# Antibody variants against a blue copper domain protein

The target was a blue (type 1) copper domain-containing protein from Chitinophagaceae.

Target sequence (residues written without a prefix): MKFSIGSLTVSSGTTVTWINDDDMAHTVTADDNSFNSGSLKKGDSYKHTFSGAGTYPYHCTFHPTMKANVVVSY

Starting antibody Fv (heavy chain H: and light chain L:, each numbered sequentially): VH: QVQLVQSGAEVKKPGASVKVSCKASGYTFTDLAINWVRQAPGQGLEWMGDISPLMGYTQYDKKFQGRVTMTRDTSISTAYMELSRLRSDDTAVYYCARFSDEDEDTAAMAVWGQGTTVTVSS VL: DIQMTQSPSFLSASVGDRVTITCRASQGISDDLAWYQQKPEKAPKRLIYAADTLQSGVPSRFSGSGSGTEFTLTISSLQPEDFATYYCQQAKRAPYTFGQGTKLEIK

This is the structural model for those sequences.
Amino acid sequence: MKFSIGSLTVSSGTTVTWINDDDMAHTVTADDNSFNSGSLKKGDSYKHTFSGAGTYPYHCTFHPTMKANVVVSY
Amino acid sequence: QVQLVQSGAEVKKPGASVKVSCKASGYTFTDLAINWVRQAPGQGLEWMGDISPLMGYTQYDKKFQGRVTMTRDTSISTAYMELSRLRSDDTAVYYCARFSDEDEDTAAMAVWGQGTTVTVSS
Amino acid sequence: DIQMTQSPSFLSASVGDRVTITCRASQGISDDLAWYQQKPEKAPKRLIYAADTLQSGVPSRFSGSGSGTEFTLTISSLQPEDFATYYCQQAKRAPYTFGQGTKLEIK
Repeated sequence: MKFSIGSLTVSSGTTVTWINDDDMAHTVTADDNSFNSGSLKKGDSYKHTFSGAGTYPYHCTFHPTMKANVVVSY
Repeated sequence: QVQLVQSGAEVKKPGASVKVSCKASGYTFTDLAINWVRQAPGQGLEWMGDISPLMGYTQYDKKFQGRVTMTRDTSISTAYMELSRLRSDDTAVYYCARFSDEDEDTAAMAVWGQGTTVTVSS
Repeated sequence: DIQMTQSPSFLSASVGDRVTITCRASQGISDDLAWYQQKPEKAPKRLIYAADTLQSGVPSRFSGSGSGTEFTLTISSLQPEDFATYYCQQAKRAPYTFGQGTKLEIK
């Protein structure tokens, strides 16, 4: 189990979409709790729009070894 | 085989802090989050927060934000919940609980500790 | 936050009765709903997860249904050991809130 992209770089204002293709439920939860998808089952999606530049690490709250980040540039 | 064993009952005065432990066995401690749930006498269940033990990430219910701290010691497979500035309405049984990691598509709590009674009295 | 409301809060029934308990979520939670049984001075026991999946070892007289915002727990033929308090819980998003409980007593 892991996120398909460990580090994704996007520009400010980009909406990122996560889709769970796994048979297990997962979450997309910011390490600082600034966003949280809740439980995503197979086929579910979650969208988040990033406005501020910076690095946004996130993880799955169900599976602590699952982690990744989004890097937002100007 | 999977067990969560909690520390013993505590009696505290208002304004004090309490720290409850939850020792896990029968699985790899860092694989799954530990939840804390409390129940006041004659009342329902109340989710307080969770900790993801590998990196120590926490989520807290807003009701407890600023008073609760959840930590862990991975070397002894133990989670902790500390509640500060205790009041009489913090009198409750405190449970640790864990998600199941087998064939389940849910965050529901399959494994529960035996509970720790905390009494806050003046 | 997602609030969970159970009804009834209190239910009196006889052995052999069919009992239905309902739970409503303030927001859609798809099927991320669990049911627990709790007897006095015991930790809760999970009966049902994913709205309708029976936990291994739980008698088949227990069943769950629903999705979205409305959910039911049914006991098809009440047994003496089923007198307990029942809780629903949403497992969609933290805080993972519980309903206020339904106390099931012998009539």

All structures and changes in binding described here were predicted by computation, and none was measured.

## Round 1: L:R93I

The first replacement, L:R93I in CDR-L3, removed an arginine that lay against G38 in a target loop. The variant came out ahead of the starting design in the prediction and became the template.

Isoleucine kept the G38 contact and added N36, although H:S52 lost its contact with P64, and H:F99 and H:A107 loosened from F62. A compact, branched side chain probably fitted this loop better than a long, charged one.

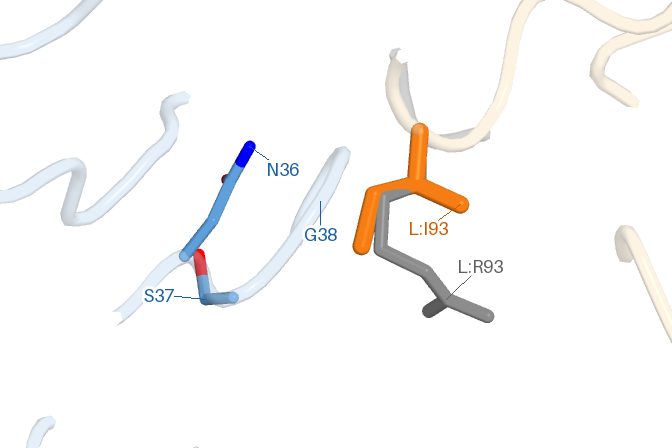
L:R93I is shown with the old side chain in gray, the new one in orange, and target N36, S37 and G38 in blue. The close-ups each come from a single predicted structure, whose polar contacts are dashed; some don't hold up in repeat predictions, and the text doesn't count them.

## Round 2: H:T106V

In CDR-H3, H:T106V exchanged a hydroxyl for a methyl group on a residue that only grazed F62. It was predicted to be neutral, and the template stood.

Valine rested against F62, while H:S52 regained P64 and H:A107 regained F62. These additional contacts did not translate into an advantage.

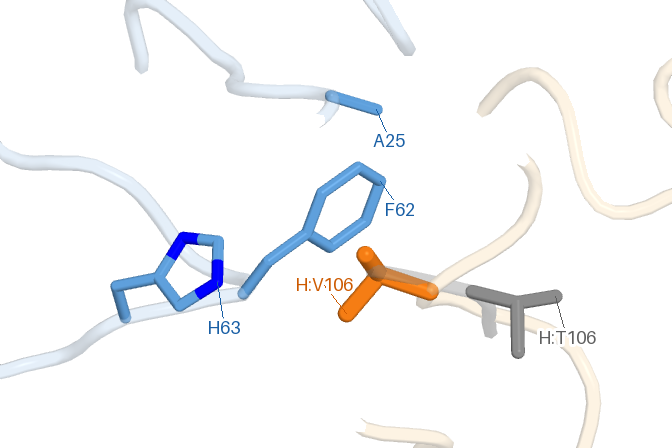
H:T106V is shown beside target A25, F62 and H63.

## Round 3: H:D105F and L:Y96R

This round paired H:D105F in CDR-H3 with L:Y96R in CDR-L3. The aspartate had leaned on A25, and the tyrosine had just reached T61. Together the replacements were expected to reduce affinity, so neither was kept.

Phenylalanine met F62 and H63 instead of A25, arginine brushed T61 and F62, and H:A107 closed in on F62. The bulky ring or the new charge may have been costly, but their effects could not be separated.

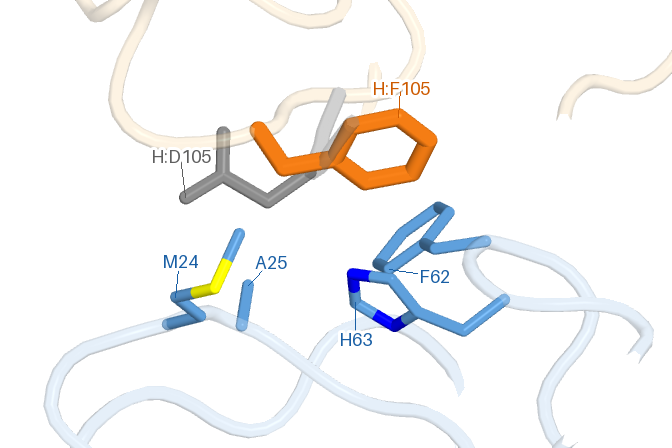
H:D105F is shown with target M24, A25, F62 and H63.

## Round 4: H:F99R

H:F99R replaced a CDR-H3 phenylalanine that made only marginal contact with T61 and F62. It was predicted to boost binding greatly, and the variant became the template.

Arginine lay against F62 and formed a hydrogen bond to its backbone. H:E102 also gained M24 and H63, and H:A107 gained F62, while H:L54 lost T65. Loops often leave backbone carbonyls exposed, and the likely benefit was a long hydrogen-bond donor reaching one, which phenylalanine could not provide.

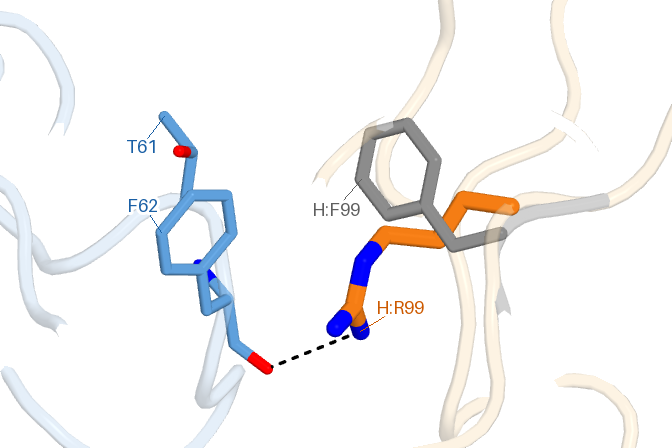
H:F99R is shown next to target T61 and F62.

## Round 5: H:T58V and H:D105V

Two valines entered through H:T58V in CDR-H2 and H:D105V in CDR-H3. The threonine's backbone had been hydrogen-bonded to N33, while the aspartate had touched M24 and A25 and bonded to the A25 backbone. The pair scored above the template, and both were carried forward.

H:V58 preserved the backbone bond. H:V105 gave up the hydrogen bond and sat against A25 and F62, and the contacts that H:E102 and H:A107 had just gained disappeared. A small nonpolar group plausibly suited that hydrophobic patch, although neither replacement could be credited alone.

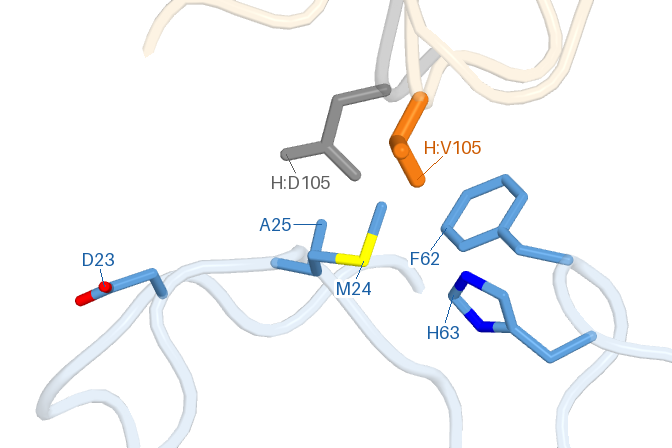
H:D105V is shown among target D23, M24, A25, F62 and H63.

## Round 6: H:T106F and L:K92T

H:T106F enlarged a CDR-H3 residue at the fringe of F62, and L:K92T shortened a CDR-L3 lysine that bonded to the S39 backbone through both its main chain and its side chain. The combination was predicted to be strongly deleterious and was discarded.

L:T92 retained only the main-chain bond, and H:F106 found no stable contact, although H:V105 gained M24. Loss of the lysine's side-chain bond was a plausible cause, but a poorly accommodated ring could also have contributed.

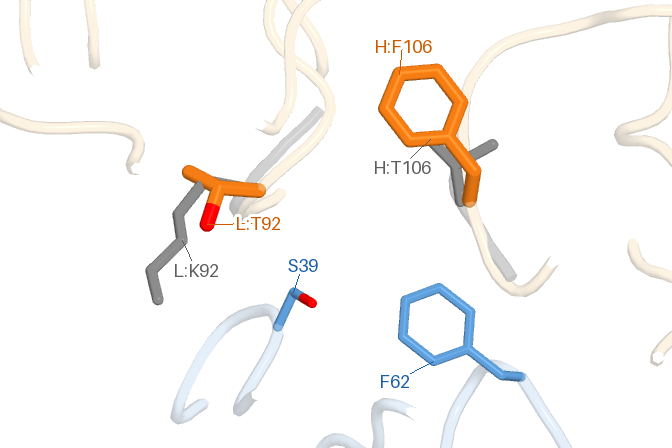
L:K92T and H:T106F are shown with target S39 and F62.

## Round 7: H:V58I

H:V58I added a carbon to the CDR-H2 residue whose backbone bonded to N33. The variant scored about level with the template, which kept its valine.

The bond persisted, and H:V105 picked up M24. Because this position engaged the target through its main chain, a modest change in side-chain size presumably mattered little.

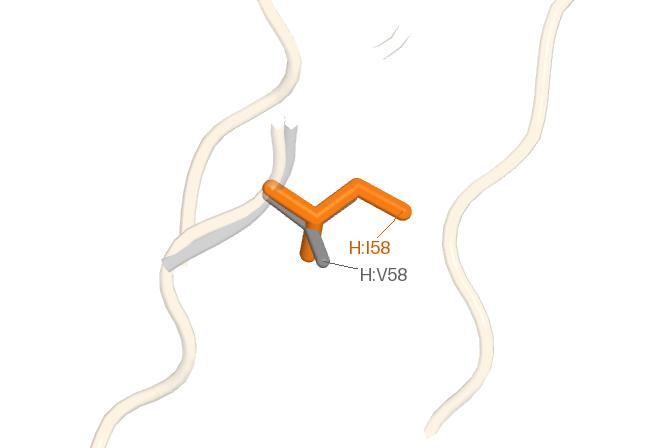
H:V58I is shown with no target residue near enough to be drawn.

## Round 8: H:D31P

In CDR-H1, H:D31P replaced an aspartate that skimmed F62 and P64. Affinity was expected to stay about the same, and the template was retained.

Proline remained in faint contact with P64 alone, and H:V105 reached M24. This peripheral position apparently tolerated both the loss of charge and a stiffer backbone.

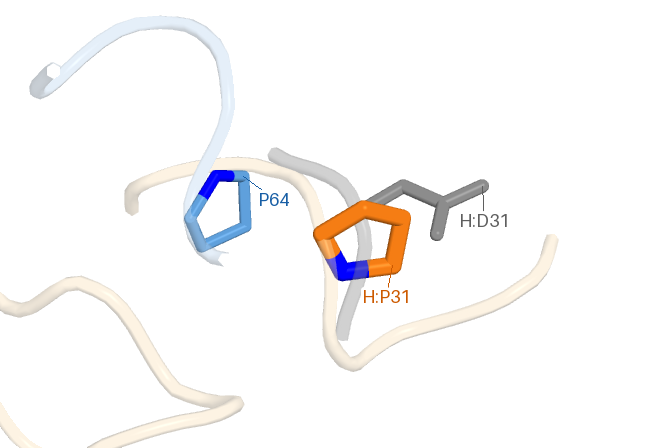
H:D31P is shown near target P64.

## Round 9: H:Y57F

H:Y57F removed the hydroxyl from a CDR-H2 tyrosine lying across target D31, in a loop, and target H59, in a strand. The prediction placed the variant alongside the template, and tyrosine stayed.

Phenylalanine made the same contacts, suggesting that the ring did the work and the hydroxyl added little.

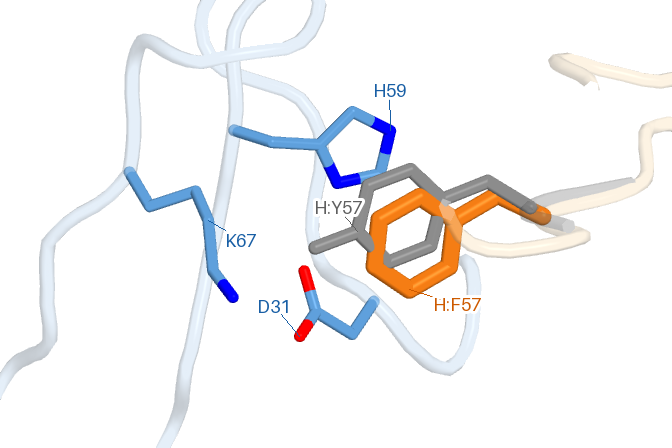
H:Y57F is shown with target D31, H59 and K67.

## Round 10: H:V105T

H:V105T put a hydroxyl on the CDR-H3 residue that sat against A25 and F62. The replacement was predicted to be neutral and was not adopted.

Threonine, similar in shape to valine, held both contacts and added a hydrogen bond to the A25 backbone. That bond may only have repaid the cost of stripping water from the hydroxyl.

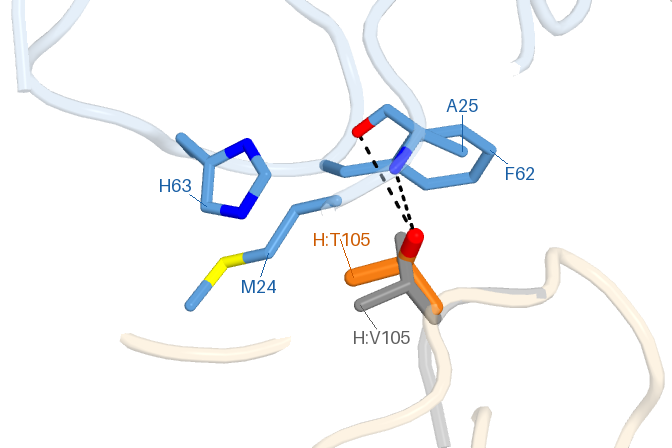
H:V105T is shown beside target M24, A25, F62 and H63.

## Round 11: H:Y57F and L:I93F

Here H:Y57F was combined with L:I93F. The tyrosine had contacted target D31 and H59, and the isoleucine had covered N36 and G38. The variant came out far behind in the prediction, leaving the template unchanged.

H:F57 kept its partners, whereas L:F93 shifted to S37 and G38 and lost N36. Since H:Y57F alone had been neutral, L:I93F was the likely cause. A large, flat ring seemed to fit this loop less well than isoleucine.

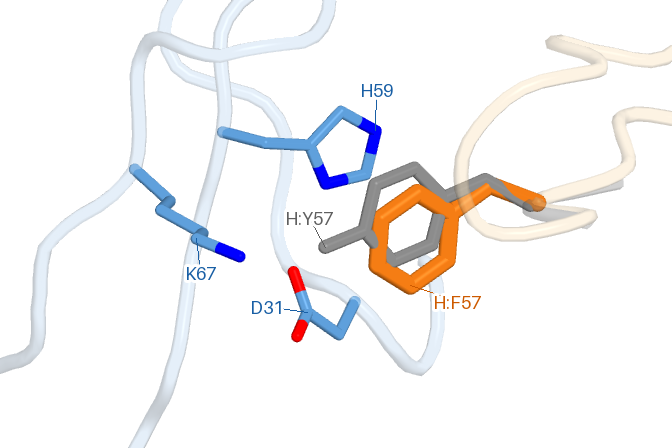
H:Y57F is shown against target D31, H59 and K67.

## Round 12: H:V105D and H:A107L

Within CDR-H3, H:V105D restored aspartate where valine had touched A25 and F62, and H:A107L enlarged an alanine that scarcely reached F62. No clear change in binding was predicted, and the template remained.

Aspartate recovered its contacts with M24 and A25, including the backbone bond, while leucine settled on T61 and F62. Leucine may have made up for the F62 contact lost with valine, or both replacements may have mattered little.

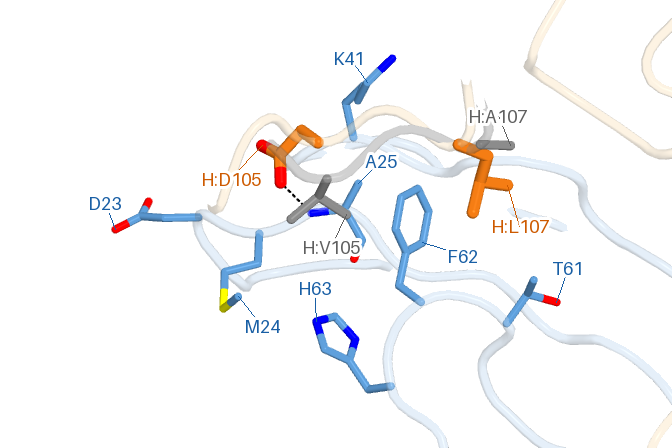
H:V105D and H:A107L are shown with target residues including M24, A25, T61 and F62.

## Round 13: H:R99N and L:D32I

H:R99N shortened the CDR-H3 arginine that bonded to the F62 backbone, and L:D32I removed a CDR-L1 aspartate that formed a salt bridge with K41. The pair was predicted to diminish binding sharply and was dropped.

The complex could not be modelled reliably, so no new contacts could be assigned. Asparagine lacks arginine's reach and isoleucine cannot pair with a charge, so either or both could have been responsible.

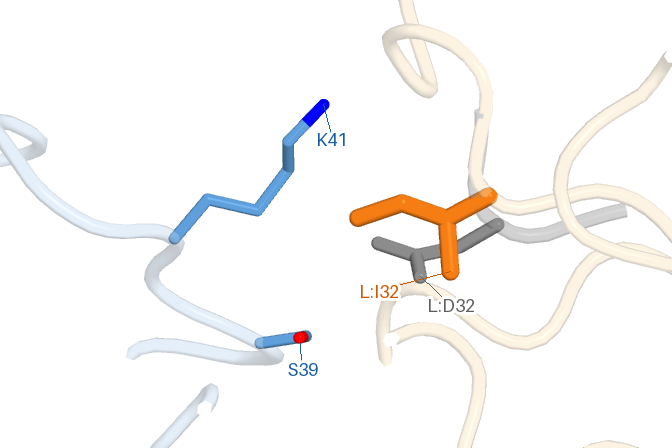
L:D32I is shown with target S39 and K41.

## Round 14: H:M55A

H:M55A trimmed a CDR-H2 methionine that lightly brushed P64 and K67. The variant scored neither clearly above nor below the template and was set aside.

Alanine had no lasting contact with the target, while H:V105 gained M24. The methionine had apparently contributed little.

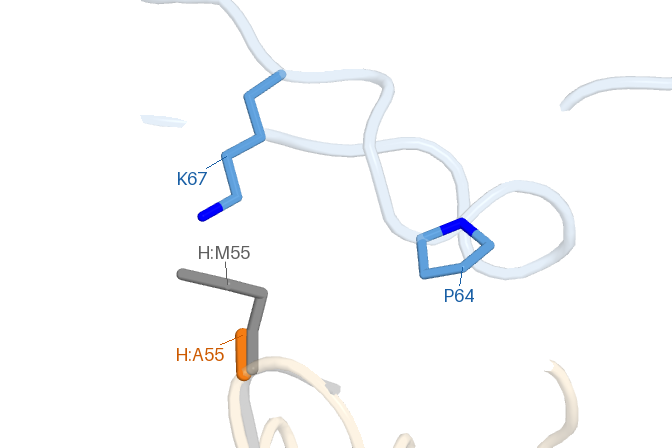
H:M55A is shown near target P64 and K67.

## Round 15: L:D32S

L:D32S put a small, uncharged residue in place of the CDR-L1 aspartate paired with K41. It was expected to reduce affinity, and aspartate was kept.

Serine made only glancing contact with S39 and K41. The missing salt bridge was the likely reason, since a hydroxyl cannot offset a lysine's charge as a carboxylate does.

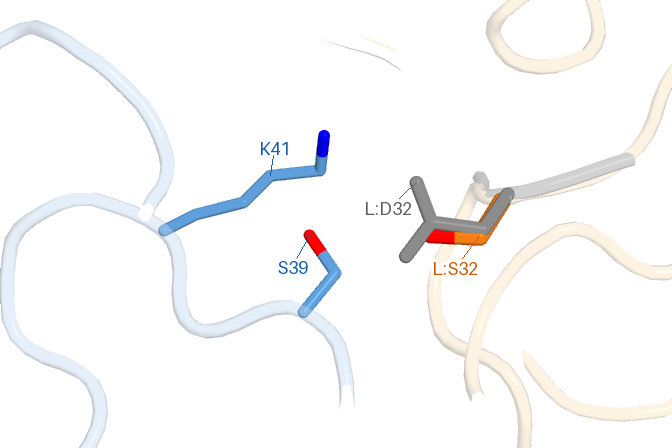
L:D32S is shown beside target S39 and K41.

## Round 16: L:S30N

Also in CDR-L1, L:S30N replaced a serine just within reach of K41. The two designs came out about even in the prediction, so the template stood.

Asparagine grazed target D44 instead. One marginal contact had been traded for another, as might be expected at the rim of an interface.

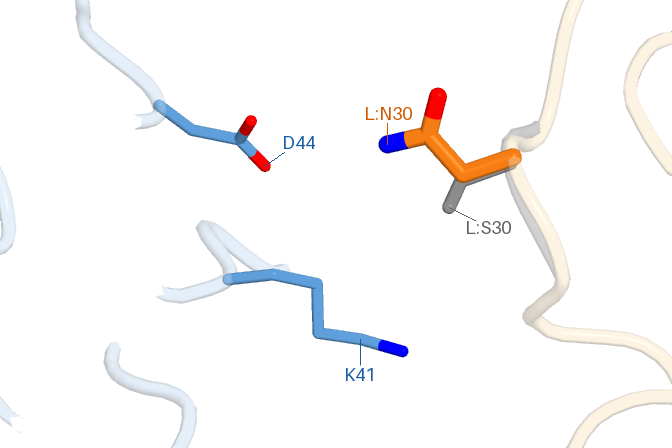
L:S30N is shown with target K41 and D44.

## Round 17: L:D32E

L:D32E lengthened the acidic partner of K41 by one methylene group. The replacement was predicted to be deleterious and was not carried forward.

Glutamate kept the salt bridge and also rested on and hydrogen-bonded to S39, so the contacts did not explain the result. A longer, more flexible side chain may have been costlier to hold in place. Taken with L:D32S, this suggested that both charge and length mattered.

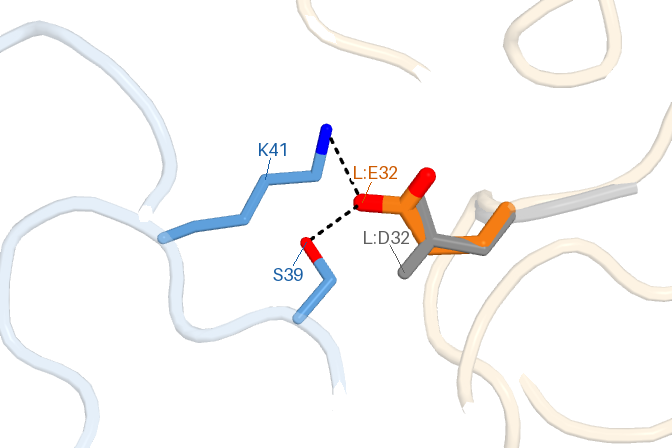
L:D32E is shown next to target S39 and K41.

## Round 18: H:Y57K and H:Q59T

In CDR-H2, H:Y57K removed the ring lying on target D31 and H59, and H:Q59T shortened a glutamine hydrogen-bonded to N36. The variant scored far below the template and was discarded.

No dependable model of the bound variant emerged. Lysine lacks a flat ring and threonine may have been too short to reach N36, but the share of each remained unknown.

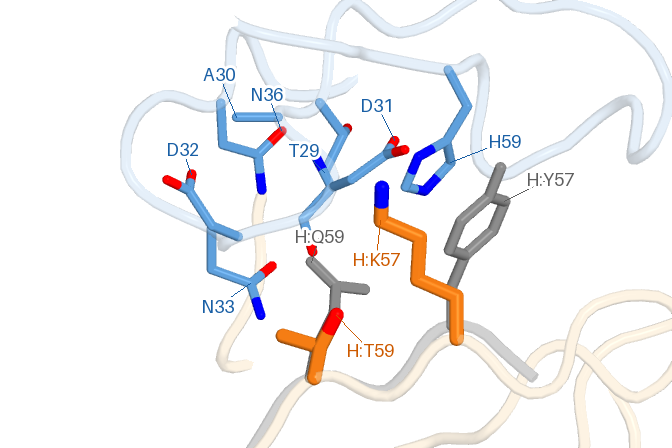
H:Y57K and H:Q59T are laid onto the template's pose, with target residues including D31, N33, N36 and H59.

## The resulting design and what the predictions favored

The best design overall was the template from round 5, which came out far ahead of the start in the prediction. It carried L:R93I, H:F99R, H:T58V and H:D105V.

Final sequence: VH: QVQLVQSGAEVKKPGASVKVSCKASGYTFTDLAINWVRQAPGQGLEWMGDISPLMGYVQYDKKFQGRVTMTRDTSISTAYMELSRLRSDDTAVYYCARRSDEDEVTAAMAVWGQGTTVTVSS VL: DIQMTQSPSFLSASVGDRVTITCRASQGISDDLAWYQQKPEKAPKRLIYAADTLQSGVPSRFSGSGSGTEFTLTISSLQPEDFATYYCQQAKIAPYTFGQGTKLEIK

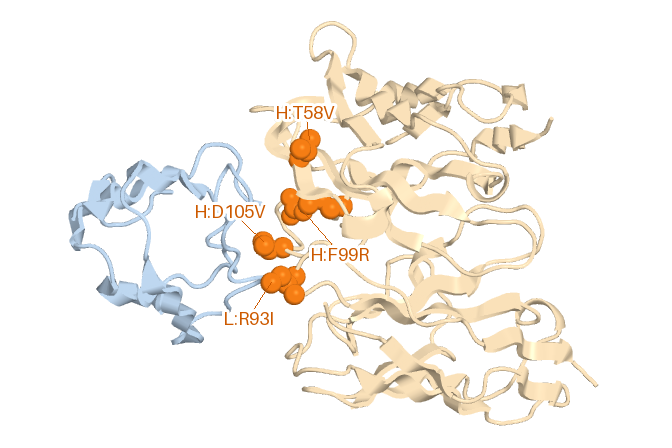
The whole final complex is shown with the target in pale blue, the binder in pale orange, and side chains that differ from the start as orange spheres.

The predictions favored a binder that gripped the target's loops with hydrogen bonds to their backbone, supported by compact nonpolar side chains. Around F62, that meant arginine at H:99, the replacement with the largest predicted benefit. Valine and threonine served about equally at H:105 against A25 and F62, and aspartate matched them when accompanied by H:L107.

Along target N36 to K41, the preferred residues were isoleucine at L:93, over arginine and probably phenylalanine, and aspartate at L:32, over serine or glutamate. L:D31 also paired with K41, and L:K92 bonded to the S39 backbone. In CDR-H2, the modelled interface used an aromatic ring at H:57, the backbone of H:58 at N33, H:Q59 at N36 and H:L54 on P64. Support for keeping L:K92, H:Q59 and the H:57 ring came from their contacts and from paired replacements, and was therefore less certain.

The predictions argued against shortening the side chains that made these polar links, and every pair that put phenylalanine at H:105, H:106 or L:93 fell behind. The replacements tried at the peripheral positions H:31, H:55 and L:30 offered no gain, and extra contacts alone did not ensure better predicted binding.